The target is a DUF3782 domain-containing protein from Thiospirillum jenense. Its binding site is mostly helical, with hydrophobic side chains set among charged and polar ones, and takes in a few stretches of loop.

Target sequence: MSVTYEEILNLFREVAEAQKETERKFQDTDRKLNQLEKLFTSQWGKLMESLVEGDLVALLKNRGILIADTTMRLKGKSPDGGNYEFDIIAHNGAEVVVVEVKTTLRPQDVKDFIERLNQLKGWIPRYAHNQIYGAMAWLTADAGAEQMLEKRGLFSIRATGNSASIQNPTEFIPHQW

The starting design was a 63-residue minibinder with two helices joined by a loop: HHSSSSEERERAFKEFEEAGRELIKAAKKYLKDGLKDEKLAEEFLKAAEEFLKAFEALIRSAQ

This is the structural model for those sequences.
């Protein structure tokens, strides 16, 4: 039986909710539970980034994009002085695939990522002449956000506890930013 | 020094899953008790800490 993010997260939250309803509270338990939930969520995000990065070259090759190089957590300063960060950048000299990783994908995450893609060439002028594609990797999705990925022309990468796969149908054509 | 990274990752994943099952068991026991037994609370928290240690090892094996 596989251990899933949802199962463990729901257990932590179920204990927390039940503790609100009991008069007998162990102060140490409440504080530790909150710390453990935060750590669990952070660790799961790190696992997903590693799994996605490890599989990404093969996944994109199967979609006709031959990646030569990847960069994890690309950070910098925009010309206007703000900071930017992208989780994974995969490129081959002509094409750049930007991958954002979310444990729980929400519609707002898709919108925010698209806005950052719209700014990318202004932020990183060395990519101004590249073909930019976007991808989001996710474990769970809320409110139909995974359907938004395909409709907005993004690669949809489902990441589980031990693998990643592109969910878009074989005829999918990614949007060009 | 002697194990392949693939074998180490598989071992870490199995340990992660085993620790996860023990955490689930401890949480359900604590919930079924009505959160009244301090010893069950301690067992739940210990299982959670052991699970997160196994998870950290899995993350290291995937890097």
């Amino acid at each position: 039986m596989s251990v899933t993010y949802e199962e463990i997260l729901n257990l932590f939250r179920e204990v927390a909710e039940a503790q609100k309803e009991t008069e007998r509270k162990f102060q140490d338990t409440d504080r530790k539970l909150n710390q453990l939930e935060k750590l669990f969520t952070s660790q799961w995000g790190k696992l997903m980034e590693s799994l996605v990065e490890g599989d990404l070259v093969a996944l994109l090759k199967n979609r006709g994009i031959l990646i030569a190089d990847t960069t994890m957590r690309l950070k910098g300063k925009s010309p206007d002085g703000g900071n930017y960060e992208f989780d994974i950048i995969a490129h081959n000299g002509a094409e750049v695939v930007v991958v954002e990783v979310k444990t729980t994908l929400r519609p707002q995450d898709v919108k925010d990522f698209i806005e950052r893609l719209n700014q990318l060439k202004g932020w990183i002028p060395r990519y101004a002449h590249n073909q930019i594609y976007g991808a989001m990797a996710w474990l769970t999705a809320d409110a139909g956000a995974e359907q938004m990925l395909e409709k907005r022309g993004l690669f949809s990468i489902r990441a589980t506890g031990n693998s990643a796969s592109i969910q878009n149908p074989t005829e999918f054509i990614p949007h060009q930013w | 020094h002697h194990s392949s990274s693939s074998e180490e990752r598989e071992r870490a994943f199995k340990e992660f899953e085993e620790a996860g099952r023990e955490l689930i068991k401890a949480a359900k026991k604590y919930l079924k008790d009505g959160l009244k037994d301090e010893k069950l609370a301690e067992e739940f928290l210990k299982a959670a800490e052991e699970f997160l240690k196994a998870f950290e090892a899995l993350i290291r094996s995937a890097q």

All structures and binding outcomes described here were computed, not measured. Each mutant was made from the best binder so far, called the reference, and compared with it.

## Mutant 1: Ala27 and Asp37

Changing alanine 27 to lysine and aspartate 37 to leucine made predicted binding far weaker. Ala27, in the first helix, had rested on target Leu11, while Asp37 in the loop grazed target Phe26. The mutant could not be placed reliably, perhaps because a long, charged side chain fitted poorly against that leucine.

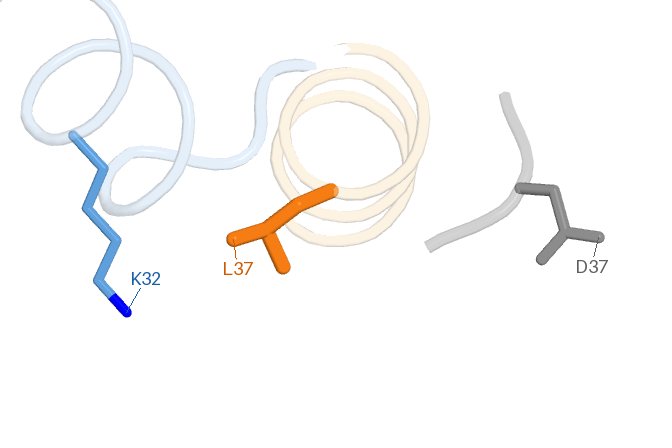
Aspartate 37 to leucine near target Lys32, with the old side chain gray, the new one orange and the target blue. Throughout, dashed lines are the polar contacts of just the one model drawn; a bond that most other predictions lack is treated as absent in the text.

## Mutant 2: Leu31 and Glu49

The mutant with leucine 31 to phenylalanine and glutamate 49 to aspartate was predicted to perform far worse than the reference. Leu31 had lain against target Glu14 and Val15, and Glu49, in the second helix, had brushed target Leu36. No dependable complex emerged, so crowding by the larger ring was only a possibility.

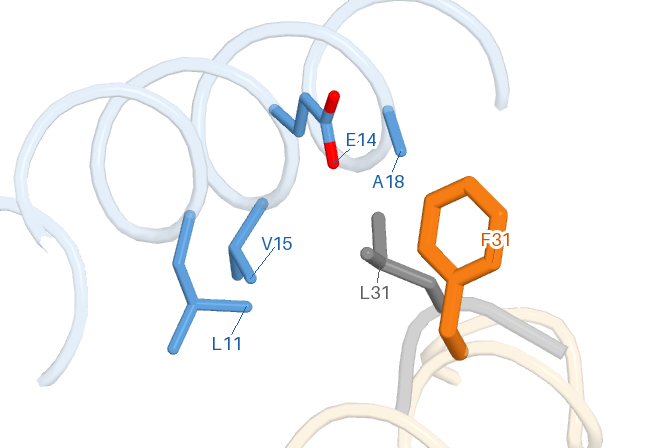
Leucine 31 to phenylalanine beside target Leu11, Glu14, Val15 and Ala18.

## Mutant 3: Tyr30 and Glu56

Tyrosine 30 to isoleucine, with glutamate 56 to arginine, brought a large loss in computed binding. Tyr30 had covered target Val15, whereas Glu56 hardly reached target Gln43. The mutant's position was uncertain, but isoleucine may have been a poor substitute for the ring's broad surface.

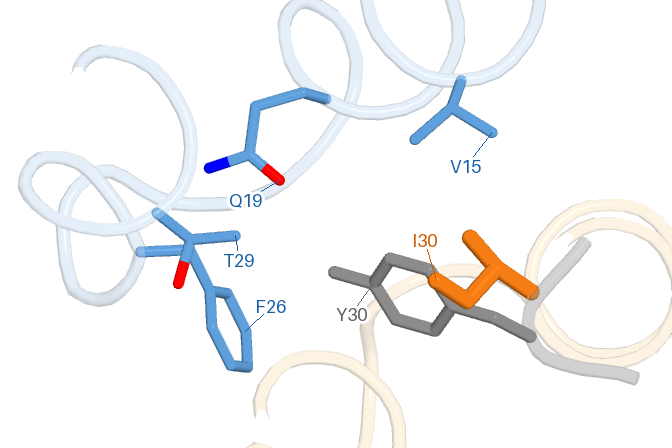
Tyrosine 30 to isoleucine near target Val15, Gln19, Phe26 and Thr29.

## Mutant 4: Phe16 and Phe55

With phenylalanine 16 to lysine and phenylalanine 55 to leucine, the binder was expected to bind more tightly, and it became the reference. Lys16 only skimmed target Val3 and Trp44, where the ring had packed. Leu55 kept target Gln43 and Trp44 but gave up Phe40 and Leu47.

Elsewhere, binder Arg9 and Glu17 gained hydrogen bonds to the target backbone at Asn162 and Val3, respectively. Removing two bulky rings may have let the helices settle differently, though neither mutation was tested alone.

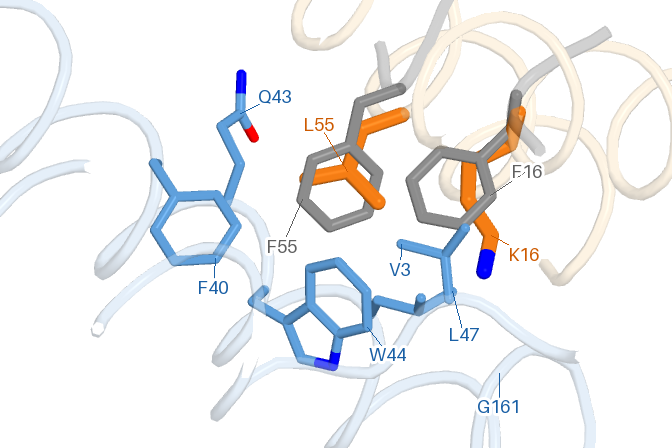
Phenylalanine 55 to leucine and phenylalanine 16 to lysine, with target Val3, Phe40, Gln43, Trp44 and Leu47.

## Mutant 5: Gly20 and Asp37

Modelled binding worsened sharply with glycine 20 to leucine and aspartate 37 to tyrosine. Gly20 had lightly touched target Val3 and Ile8, and Asp37 target Phe26. No convincing arrangement was found, possibly because the first helix had no room for leucine there.

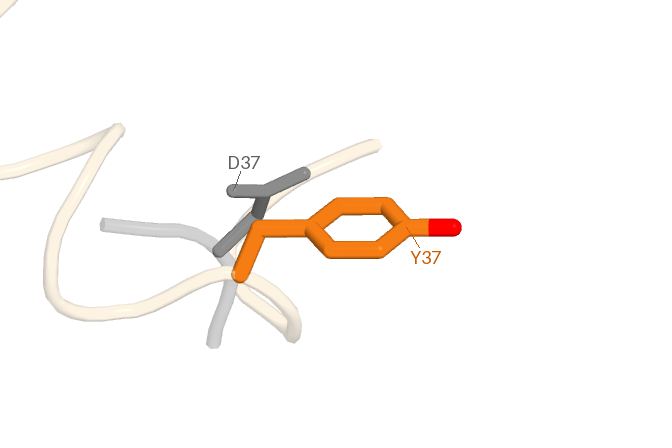
Aspartate 37 to tyrosine, with no target residue close enough to draw.

## Mutant 6: Leu45 and Ala62

Changing leucine 45 to isoleucine and alanine 62 to leucine made predicted binding stronger, and both were carried forward. Ile45 retained target Thr29 and Lys32 and added Leu33 and Leu36. At the end of the same helix, Leu62 settled onto target Ser50 and Leu51, which alanine had scarcely reached.

Better hydrophobic packing at either spot may have outweighed the losses, which included the hydrogen bond from binder Arg9 to target Asn162.

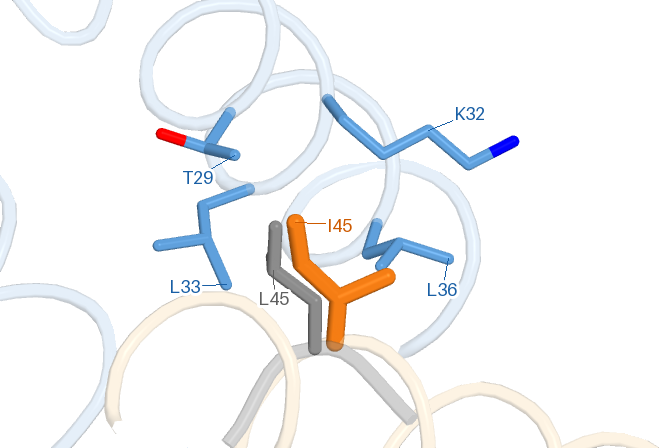
Leucine 45 to isoleucine among target Thr29, Lys32, Leu33 and Leu36.

## Mutant 7: Leu23 and Leu35

The mutant with leucine 23 to isoleucine and leucine 35 to tyrosine was predicted to perform far worse than the reference. Leu23 had met target Ile8, and Leu35 had tucked the loop against target Ala18, Gln19 and Arg24. Either fit may have depended on leucine's shape, but there was no reliable complex to inspect.

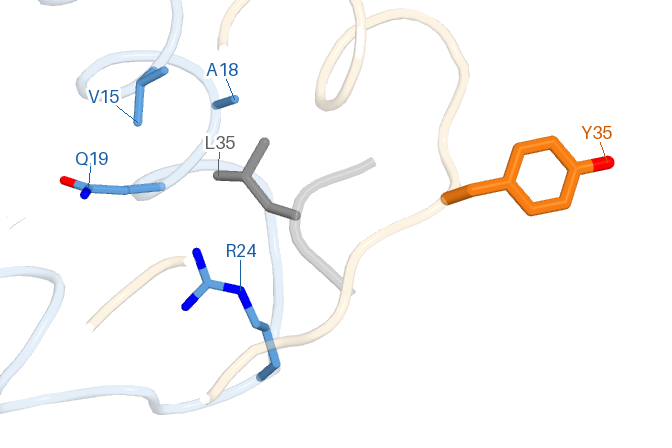
Leucine 35 to tyrosine near target Val15, Ala18, Gln19 and Arg24.

## Mutant 8: Lys28 and Ile45

Lysine 28 to arginine, with isoleucine 45 to arginine, produced a large loss in computed binding. Arg28 kept a salt bridge to target Glu7 but left Leu11. Arg45 lost target Thr29, Leu33 and Leu36 and put positive charge beside target Lys32, whose salt bridge to binder Glu49 disappeared. Repulsion and lost packing probably both contributed.

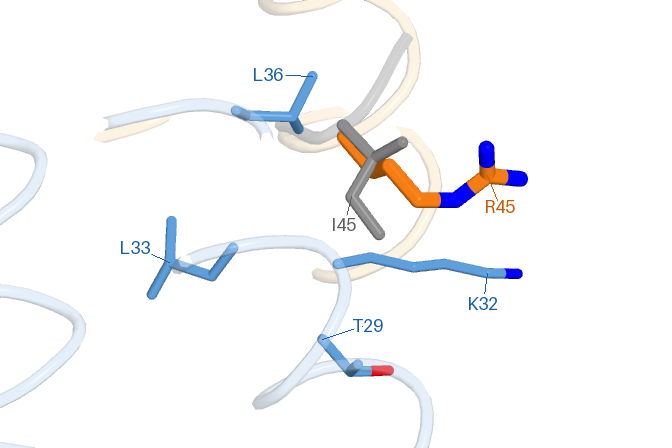
Isoleucine 45 to arginine among target Thr29, Lys32, Leu33 and Leu36.

## Mutant 9: Lys16 and Lys36

With lysine 16 to arginine and lysine 36 to leucine, the binder was expected to bind far less tightly. It could not be positioned with confidence. Lys16 had only grazed target Trp44 and Gly161, and Lys36 target Phe26, so the contacts did not explain the drop.

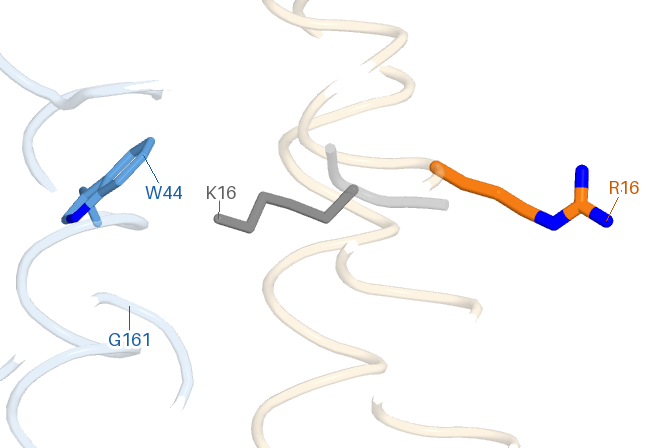
Lysine 16 to arginine near target Trp44 and Gly161.

## Mutant 10: Glu38 and Glu56

Modelled binding worsened greatly with glutamate 38 to threonine and glutamate 56 to arginine. Position 38 still leaned on target Phe26, and position 56 still brushed target Gln43. The cost may have been indirect, as binder Lys28, Leu35 and Glu49 lost their packing against target Leu11, Gln19 and Leu36, respectively.

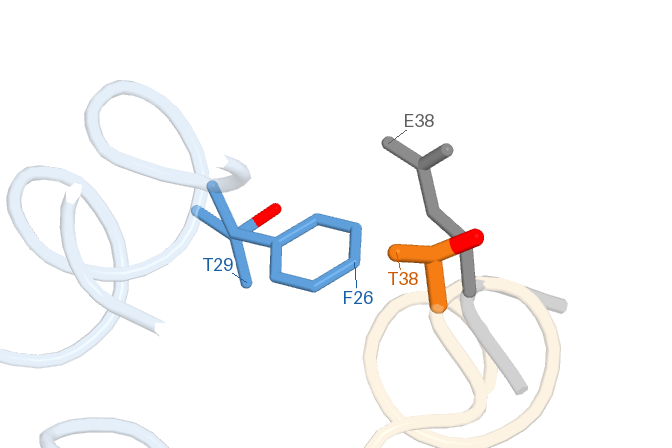
Glutamate 38 to threonine beside target Phe26 and Thr29.

## Mutant 11: Phe13 and Arg21

Changing phenylalanine 13 to methionine and arginine 21 to tyrosine left predicted binding about the same, and neither was kept. Met13 lay against target Asn162 as the ring had, while Tyr21, like the arginine, merely skimmed target Val3. These first-helix positions appeared fairly tolerant.

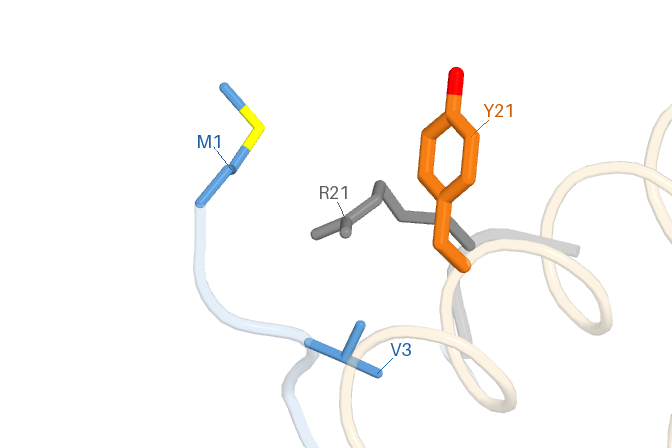
Arginine 21 to tyrosine near target Met1 and Val3.

## Mutant 12: Ala27 and Leu62

The mutant with alanine 27 to tyrosine and leucine 62 to isoleucine was predicted to perform far worse than the reference. Ile62 kept target Ser50 and Leu51, and Tyr27 reached beyond target Leu11 to Val15 and Glu14, hydrogen bonding to the latter. However, binder Ile24 lost target Val3 and Ile8, suggesting that the ring displaced neighboring packing.

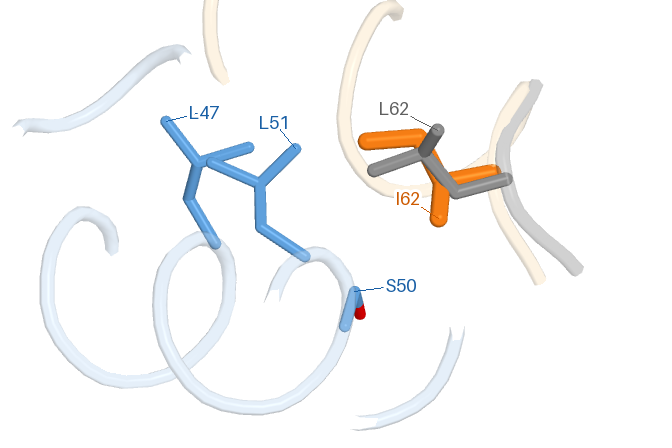
Leucine 62 to isoleucine beside target Leu47, Ser50 and Leu51.

## Mutant 13: Leu23 and Phe51

Leucine 23 to valine, with phenylalanine 51 to valine, gave a large loss in computed binding. Both original residues had pressed on target Ile8, with Phe51 also meeting target Phe40 and Trp44. No trustworthy complex emerged, and the smaller valines plausibly left this hydrophobic cluster underfilled.

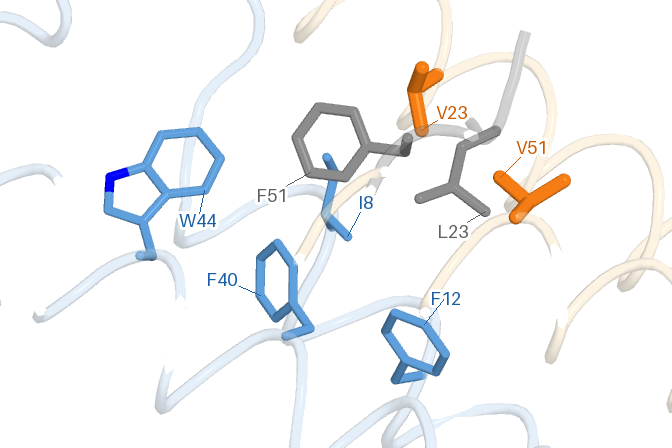
Phenylalanine 51 to valine and leucine 23 to valine, with target Ile8, Phe12, Phe40 and Trp44.

## Mutant 14: Lys36 and Glu49

With lysine 36 to arginine and glutamate 49 to valine, the binder was expected to bind less tightly. Arg36 found new packing on target Ala18 and Thr22, but Val49 lost the salt bridge to target Lys32 and most contact with Leu36. Binder Leu23 and Ile24 also slipped off target Ile8, and these losses apparently outweighed the gains.

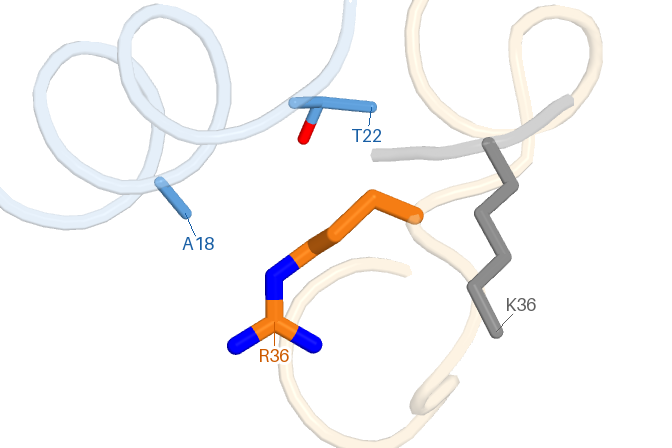
Lysine 36 to arginine near target Ala18 and Thr22.

## Mutant 15: Phe13 and Glu17

Modelled binding improved with phenylalanine 13 to glycine and glutamate 17 to aspartate, making this the reference. Gly13 largely withdrew from target Asn162, and Asp17 formed a hydrogen bond to that residue while keeping hold of target Ser2 and the Val3 backbone.

Binder Arg9 gained a salt bridge to target Asp55 and regained the Asn162 backbone, and binder Lys16 bonded to the backbone of target Val3. Together, the smaller residues may have let these polar groups approach.

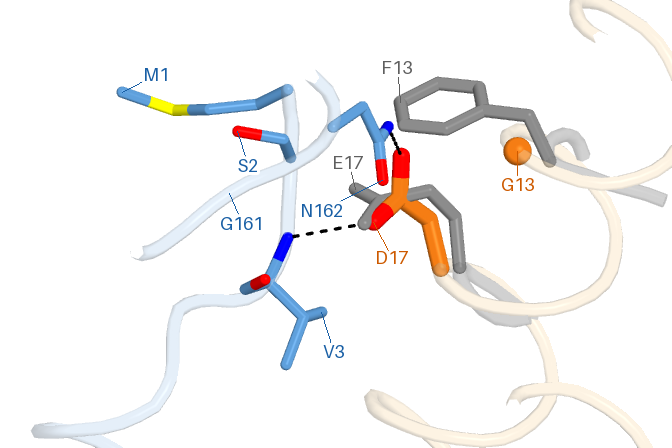
Glutamate 17 to aspartate and phenylalanine 13 to glycine, with target Ser2, Val3 and Asn162.

## Mutant 16: Lys28 and Phe44

Changing lysine 28 to valine and phenylalanine 44 to glutamate made predicted binding far weaker. Lys28 had rested on target Leu11, and Phe44 on target Phe12, Val15 and Leu33. The mutant had no reliable placement, but burying a negative charge in that hydrophobic patch would likely be costly.

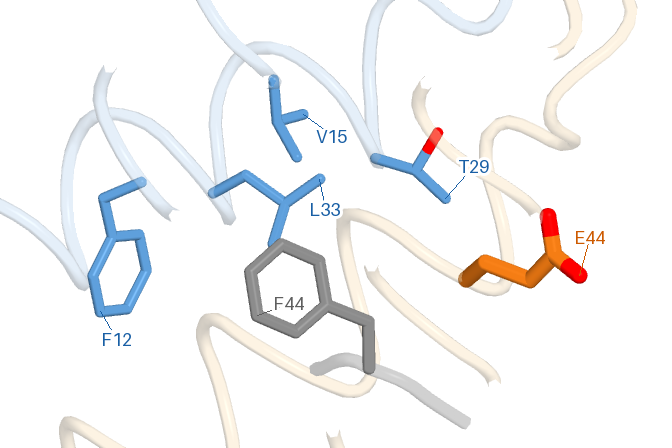
Phenylalanine 44 to glutamate among target Phe12, Val15, Thr29 and Leu33.

## Mutant 17: Gly34 and Lys36

The mutant with glycine 34 to histidine and lysine 36 to leucine was predicted to perform far worse than the reference. Both loop positions had been marginal contacts. Leu36 now met target Thr22, while His34 found no lasting partner. Farther away, binder Lys16 and Asp17 lost hydrogen bonds to target Asn162, perhaps because an altered loop shifted the first helix.

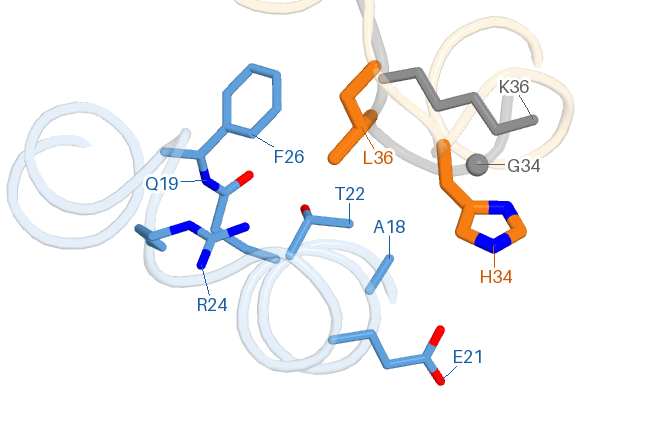
Lysine 36 to leucine and glycine 34 to histidine, with target Ala18, Thr22, Arg24 and Phe26.

## Mutant 18: Arg9 and Ile59

Arginine 9 to glutamate, with isoleucine 59 to valine, brought a large loss in computed binding. Val59 kept target Lys46 and Leu47, but Glu9 lost the salt bridge to target Asp55 and the hydrogen bond to Asn162. Binder Lys16 and Asp17 also lost their bonds to that asparagine, making charge reversal the likelier cause.

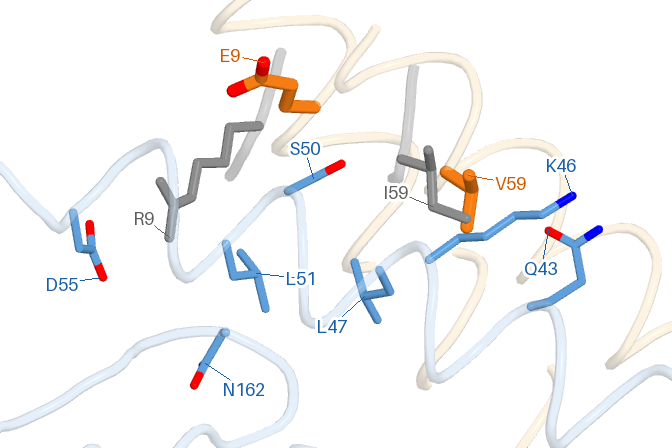
Isoleucine 59 to valine and arginine 9 to glutamate, with target Lys46, Leu47, Asp55 and Asn162.

## What this target wants

The best design was mutant 15, which also carried the mutations of mutants 4 and 6 and was predicted to bind far better than the start.

Final sequence: HHSSSSEERERAGKEKDEAGRELIKAAKKYLKDGLKDEKLAEEFIKAAEEFLKALEALIRSLQ

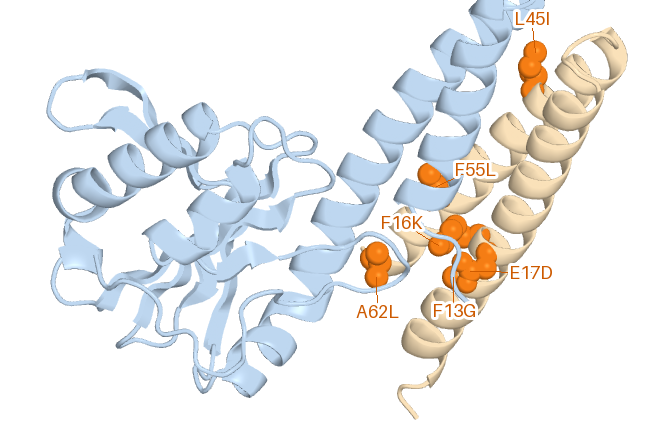
The final complex, with the target pale blue, the binder pale orange and side chains that differ from the start as orange spheres.

The predictions favored a long, closely fitted hydrophobic face. Binder Leu23, Ile24, Ala27, Tyr30, Leu31 and Leu35 covered the target's first helix, while binder Phe44 and Phe51 filled patches around target Phe12 and Phe40. Aliphatic side chains at binder positions 45, 52, 55, 58, 59 and 62 followed the target from Thr29 to Leu51.

They also favored complementary polar groups: binder Arg9 opposite target Asp55, binder Glu49 opposite target Lys32, and binder Lys16 and Asp17 hydrogen bonding to target Val3 and Asn162.

Because mutations came in pairs, individual effects remained inferences. With that caution, the predictions argued against bulk at binder positions 20 and 27, charge at 44 and 45, smaller side chains at 23 and 51, an acid at 9, and the loop substitutions tried. Extra contact at one position was no guarantee of a gain when packing or hydrogen bonds gave way elsewhere.